Engineer: The target is a beta/gamma crystallin from Bosea: MIKAIYALMLLLAGAQLAQAQFVQPRLNVNAGKATPIRSFFNCQTDAIQAVSGTASHGSISTRQVTQYRCGNRTQRAVVADYTRHPGYRGPDEAFIYWGGNAQIRVHLNVQ

The starting nanobody, numbered sequentially along its chain, is: EVQLVESGGGVVQPGGSLRLSCVASRIPVLLLYLAWYRQTPGNQRDWLATIEIIGEASYADSVKGRFTVSRDNAKNTVYLQMNSLRPEDTALYYCRDEDFEYWGQGTLVTVSS

Analyst: All structures and binding outcomes here are computer predictions rather than measurements.

Engineer: What does D99R do in the nanobody's CDR3?

Analyst: The modelled interface deteriorates. D99 hydrogen-bonds to target S39 and forms a salt bridge with target R69. The mutant has no reliable pose, plausibly because arginine turns that attraction into repulsion.

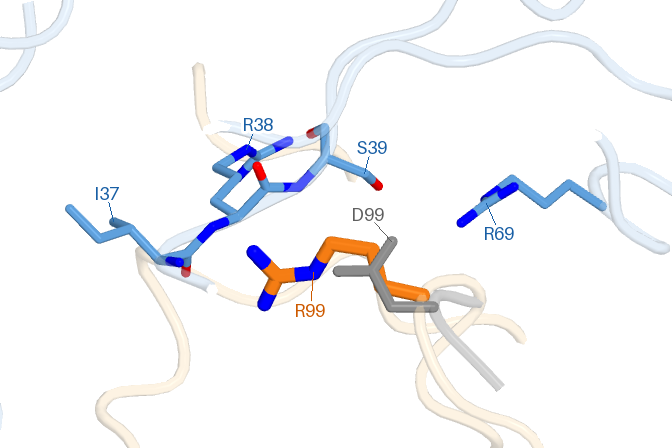
D99R overlaid on the earlier pose near target S39 and R69, with the old side chain gray, the new one orange and target residues blue. Here and below, any dashes link polar atoms that lie close in one sampled model; the description keeps to bonds found in a majority of the models.

Engineer: And I53D, in CDR2?

Analyst: The modelled interface deteriorates here too. I53 rests against target W98, and a charged carboxylate probably suits that aromatic surface poorly. The mutant cannot be placed with confidence.

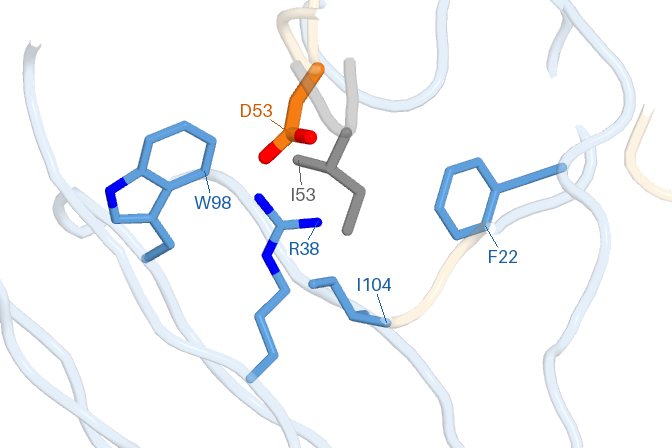
I53D on the earlier pose, near target F22 and W98.

Engineer: What about S58R, also in CDR2?

Analyst: It makes the modelled interface deteriorate, leaving the pose uncertain. S58 only grazes target Q44, so lost contacts explain little. Arginine may be too bulky there.

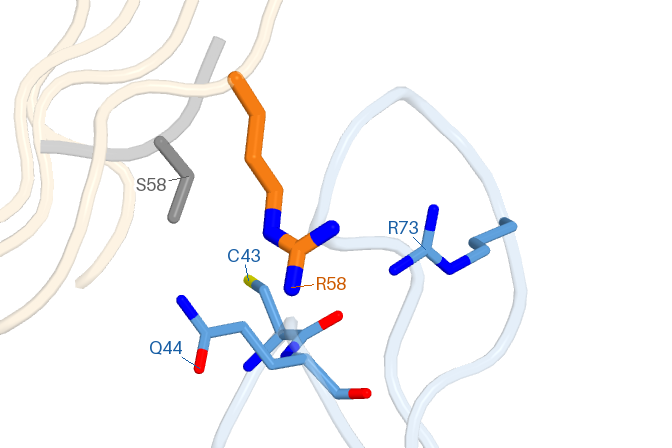
S58R with target C43, Q44 and R73.

Engineer: How does R96Q fare in CDR3?

Analyst: The modelled interface deteriorates. R96 hydrogen-bonds to the backbone of target Y68, which the shorter glutamine may not reach. No dependable pose emerges.

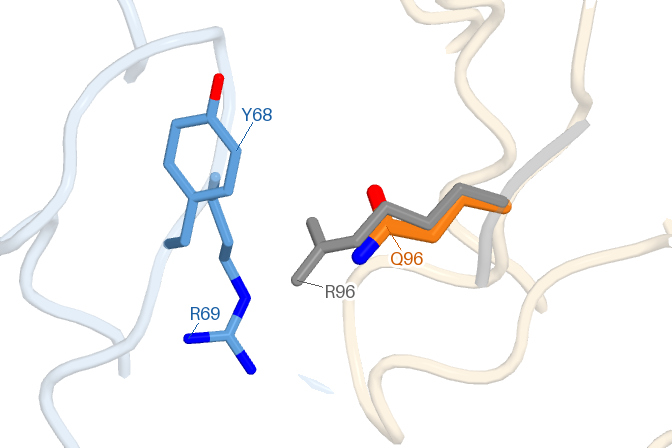
R96Q on the earlier pose, beside target Y68 and R69.

Engineer: Suppose Y33I in CDR1 is paired with E98I in CDR3.

Analyst: Together they make the modelled interface deteriorate, with no settled pose. Y33 lies against target F40 and F41 and hydrogen-bonds to the F41 backbone, while E98 bonds to target R69 and C70. Either replacement could be responsible.

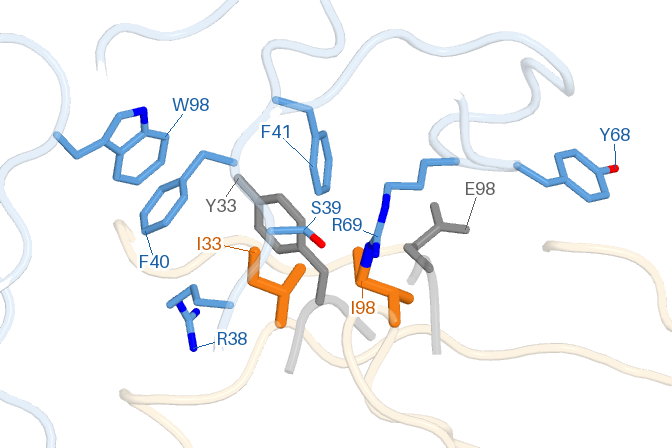
Y33I and E98I with target F40, F41 and R69.

Engineer: What happens with L30I in CDR1?

Analyst: The modelled interface improves, and this mutant becomes the template, the design that further replacements build on. Isoleucine keeps leucine's contact with target F22, and binder F100 gains one with target R38. Branching nearer the backbone may seat the loop differently, though the contacts do not establish that.

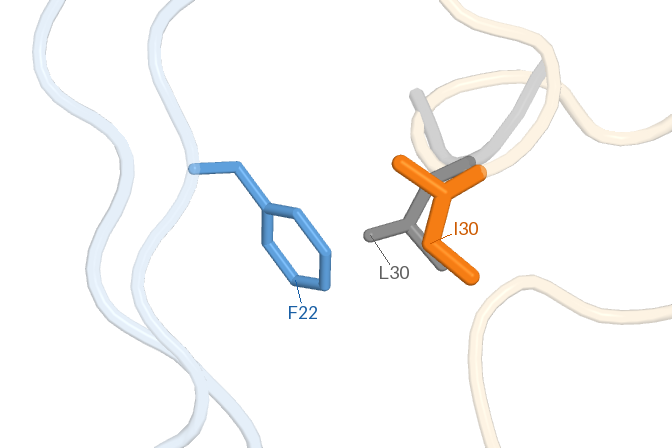
L30I beside target F22, with the old binder laid onto the new pose.

Engineer: On that template, what does I53V do?

Analyst: The modelled interface deteriorates sharply, and the pose becomes unreliable. Valine is still hydrophobic but one carbon smaller, so I53's contact with target W98 seems to depend on reach as well as nonpolar character.

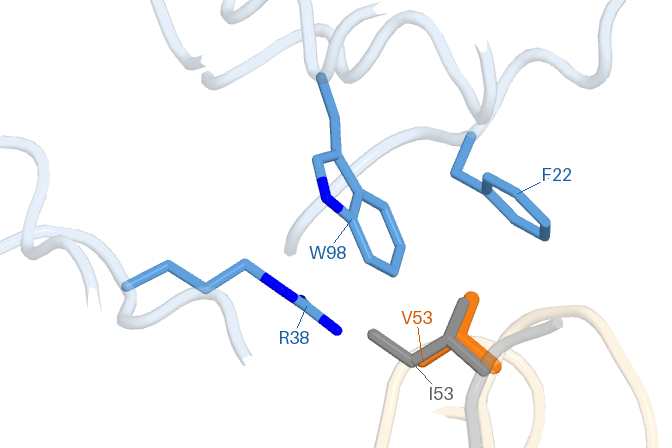
I53V with target F22, R38 and W98.

Engineer: And E98S?

Analyst: It brings a large deterioration in the modelled interface, with no trustworthy pose. E98 lies along target F41 and R69 and hydrogen-bonds to R69 and C70. Serine could still offer the backbone bond to R69, so glutamate's length or charge probably matters.

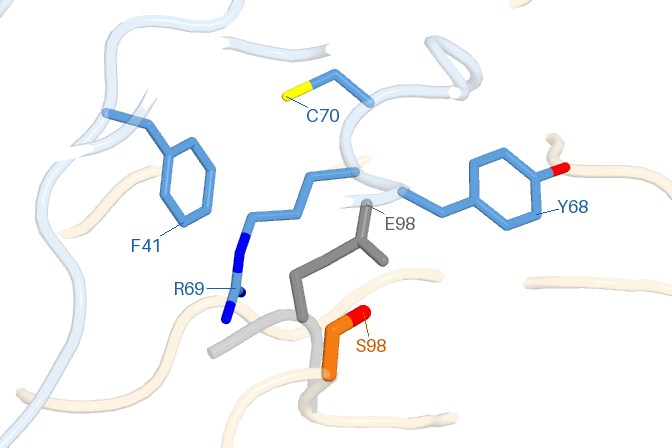
E98S with target F41, R69 and C70.

Engineer: What about V29G in CDR1?

Analyst: The modelled interface improves greatly, giving a new template. V29 has no consistent target contact, and glycine only brushes target Q24 and P25, but the pose shifts. Binder I30 gains a backbone hydrogen bond to target R38, and binder L32 settles against R38 and F40. Binder L31 gives up its contacts with target F22 and R38, and binder Y37 leaves target Y68. Glycine's flexibility may let the loop present its hydrophobic residues better.

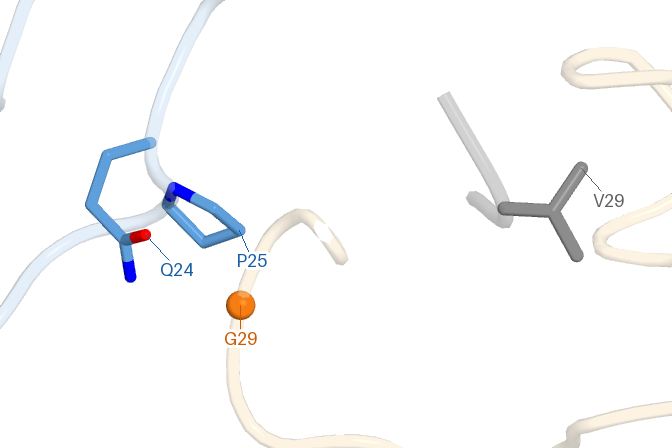
V29G near target Q24 and P25, with the old binder laid onto the new pose.

Engineer: How does D99Y fare on this template?

Analyst: The modelled interface deteriorates severely. D99 now forms its salt bridge with target R38, which neutral tyrosine cannot do. That loss may be why no convincing pose appears.

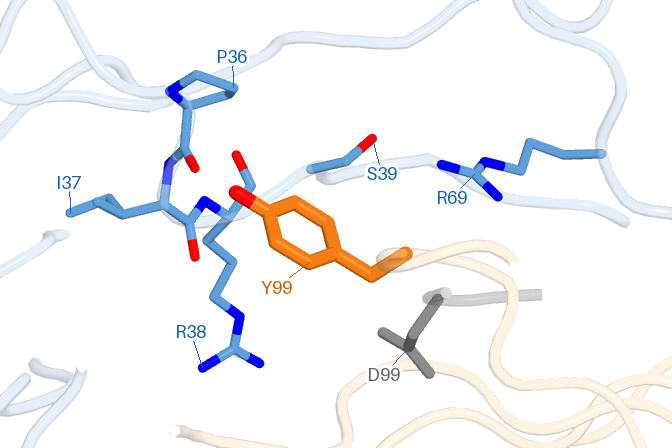
D99Y with target R38, S39 and R69.

Engineer: What does Y33I do alone?

Analyst: By itself it makes the modelled interface deteriorate sharply, leaving placement uncertain. Isoleucine has neither a ring to lay against target F40 and F41 nor a hydroxyl for the F41 backbone. Hydrophobicity alone appears insufficient.

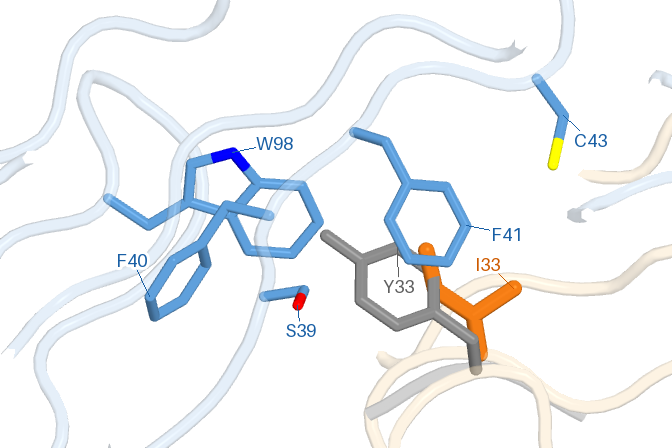
Y33I with target F40, F41 and W98.

Engineer: And Y33L together with A57S in CDR2?

Analyst: The deterioration of the modelled interface is large, and the pose is unresolved. Leucine also lacks tyrosine's ring and hydroxyl, while A57 makes only glancing contact with target Q44. Position 33 is the likelier cause, but the pair does not isolate it.

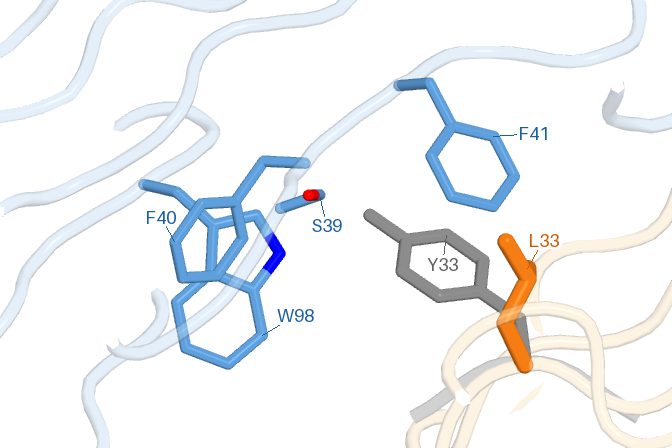
Y33L on the earlier pose, near target F40 and F41.

Engineer: What about L32Y with Y33W?

Analyst: The modelled interface deteriorates greatly. Tryptophan still lies against target F40 and F41, but the hydrogen bond to the F41 backbone is gone. At binder position 32, tyrosine keeps target R38 and W98, loses F40 and picks up F22 and I104. Binder R96 also gains packing against target Y68. The lost bond or the added bulk may outweigh those gains.

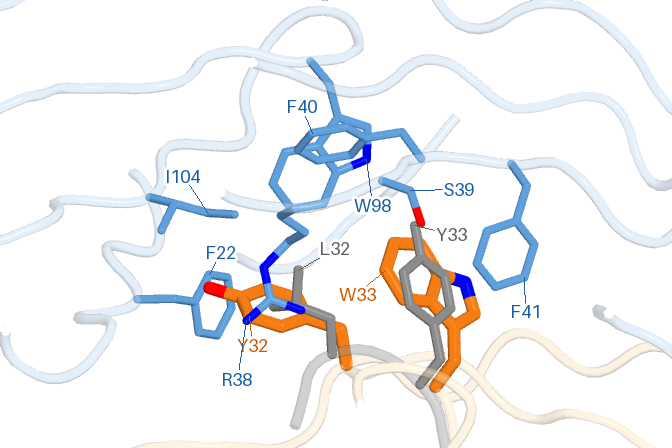
L32Y and Y33W with target F22, R38, F40, F41 and W98.

Engineer: Suppose I30L is combined with Y33L.

Analyst: The modelled interface deteriorates markedly, with no reliable pose. I30 touches target F22 and bonds through its backbone to target R38. This mutant undoes the earlier favorable replacement there and also removes the tyrosine facing target F40 and F41, so both may contribute.

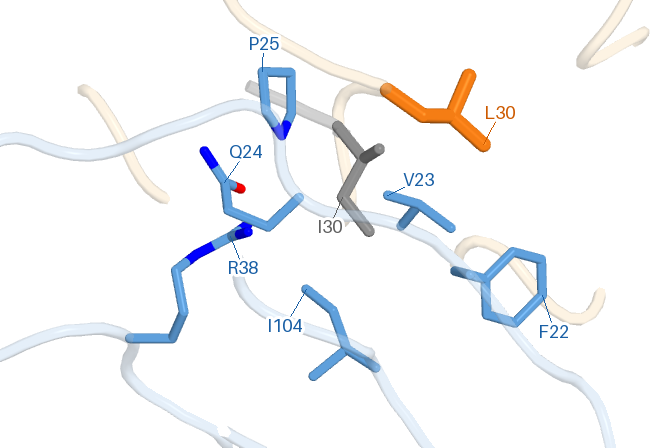
I30L on the earlier pose, near target F22 and R38.

Engineer: How about E98Y?

Analyst: Again the modelled interface deteriorates sharply, and the mutant cannot be placed reliably. E98 rests on target R69 and bonds to it through the backbone. With both serine and tyrosine faring poorly, a flexible acidic side chain seems to suit this spot beside an arginine.

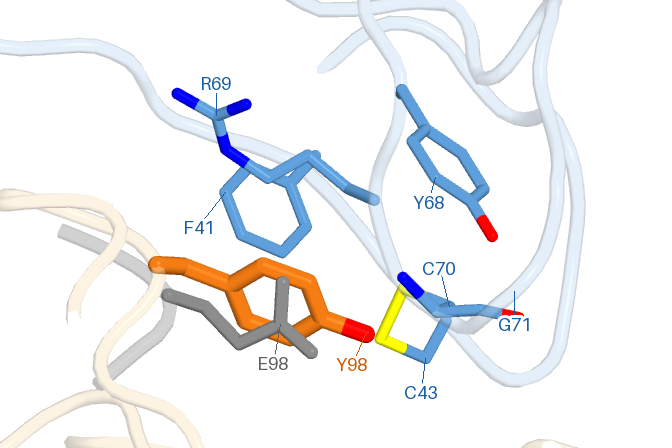
E98Y with target F41, R69 and C70.

Engineer: And Y33E?

Analyst: It causes a steep deterioration in the modelled interface, without a credible pose. Glutamate would put a charge against target F40 and F41, and it probably cannot reproduce tyrosine's combination of flat packing and hydrogen bonding.

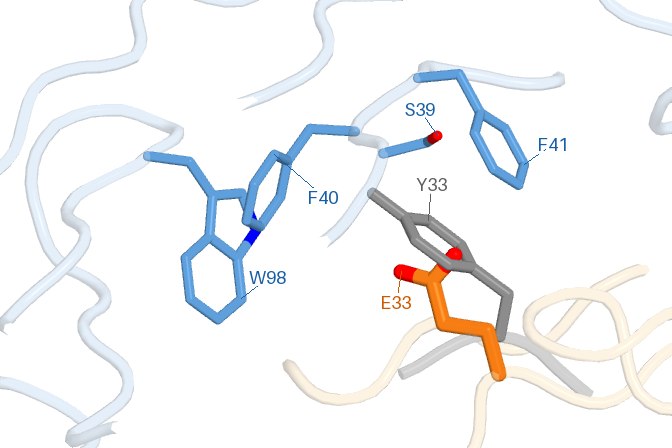
Y33E on the earlier pose, near target F40 and F41.

Engineer: What does D99T do?

Analyst: The modelled interface deteriorates heavily, and the pose is in doubt. Threonine is close to aspartate in size but cannot form the salt bridge with target R38, which points to charge as the important feature.

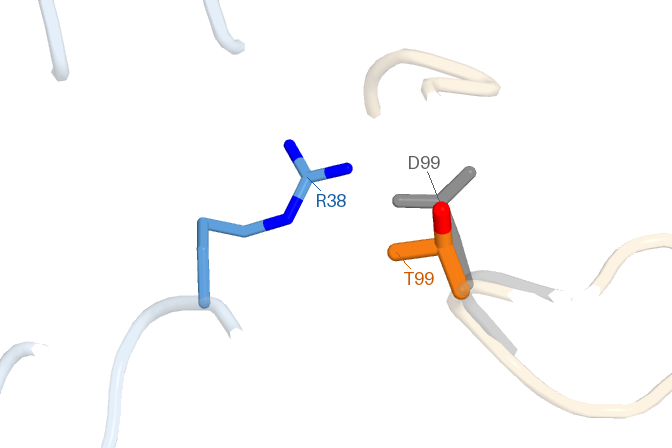
D99T on the earlier pose, beside target R38.

Engineer: What about D99E with F100R?

Analyst: The modelled interface improves, and both replacements enter the template. E99 keeps the salt bridge with target R38, packs along it, and adds hydrogen bonds to target S39 and R69. R100 brings a like charge near R38, which F100 only skimmed. Binder Y33 and E52 gain contact with target W98 as binder L32 loses it, binder I54 reaches target N101, and binder R96 no longer sits close to the like charge of R69. The longer acid is a plausible source of the gain, but neither replacement is tested alone.

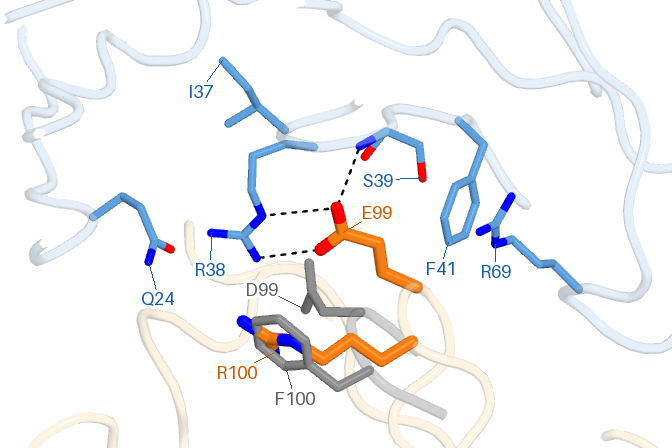
D99E and F100R with target R38, S39 and R69.

Engineer: And I54N in CDR2 with R100Y?

Analyst: The modelled interface deteriorates greatly. Y100 swaps the like-charge encounter with target R38 for a hydrogen bond, but N54 keeps neither of isoleucine's contacts with target F22 and N101. Binder P28, W47 and E52 lose contacts with target Q24, C43 and W98, respectively, and binder R96 is again near target R69. Lost hydrophobic packing may outweigh the new bond, though the two effects cannot be separated.

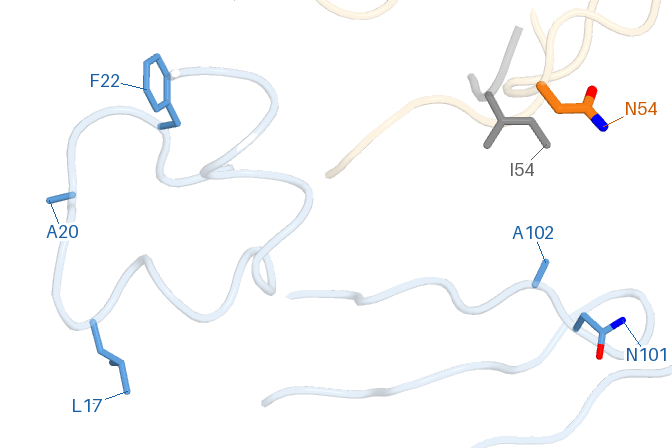
I54N with target F22, N101 and A102.

Engineer: Which design comes out best overall?

Analyst: The template carrying V29G, L30I, D99E and F100R. Its modelled interface improves greatly on the start, though confidence in it is only moderate. Its sequence is: EVQLVESGGGVVQPGGSLRLSCVASRIPGILLYLAWYRQTPGNQRDWLATIEIIGEASYADSVKGRFTVSRDNAKNTVYLQMNSLRPEDTALYYCRDEEREYWGQGTLVTVSS

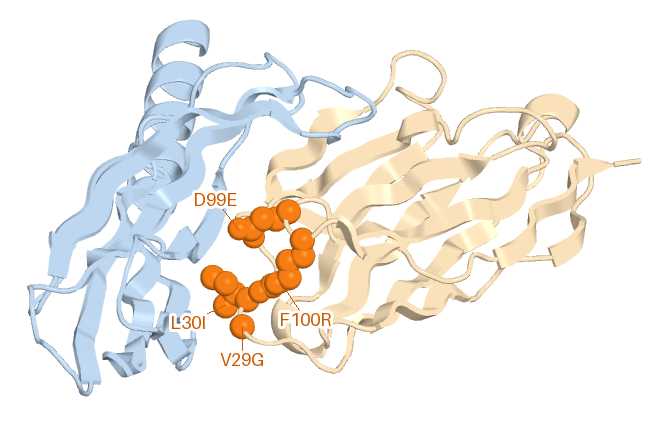
The final complex, with the target pale blue, the binder pale orange and side chains that differ from the start as orange spheres.

Engineer: So what does this target want from a binder?

Analyst: The predictions favor hydrophobic side chains against its aromatic residues and acidic ones beside its arginines. In CDR1, they favor glycine at 29, isoleucine at 30 against target F22, leucine at 32 against target R38 and F40, and tyrosine at 33 for both packing and hydrogen bonding at target F41. In CDR2, I53 and I54 cover target F22, while framework Y37 and W47 meet target C70 and G71. In CDR3, the predictions favor R96 reaching the backbone of target Y68, glutamate at 98 along target R69, and an acid at 99 paired with target R38.

They argue against replacing Y33, removing the acid at 98 or 99, shortening R96, shrinking or charging I53, and putting arginine at 58. The evidence on binder positions 32, 54 and 100 is less certain, because each changes only alongside another replacement.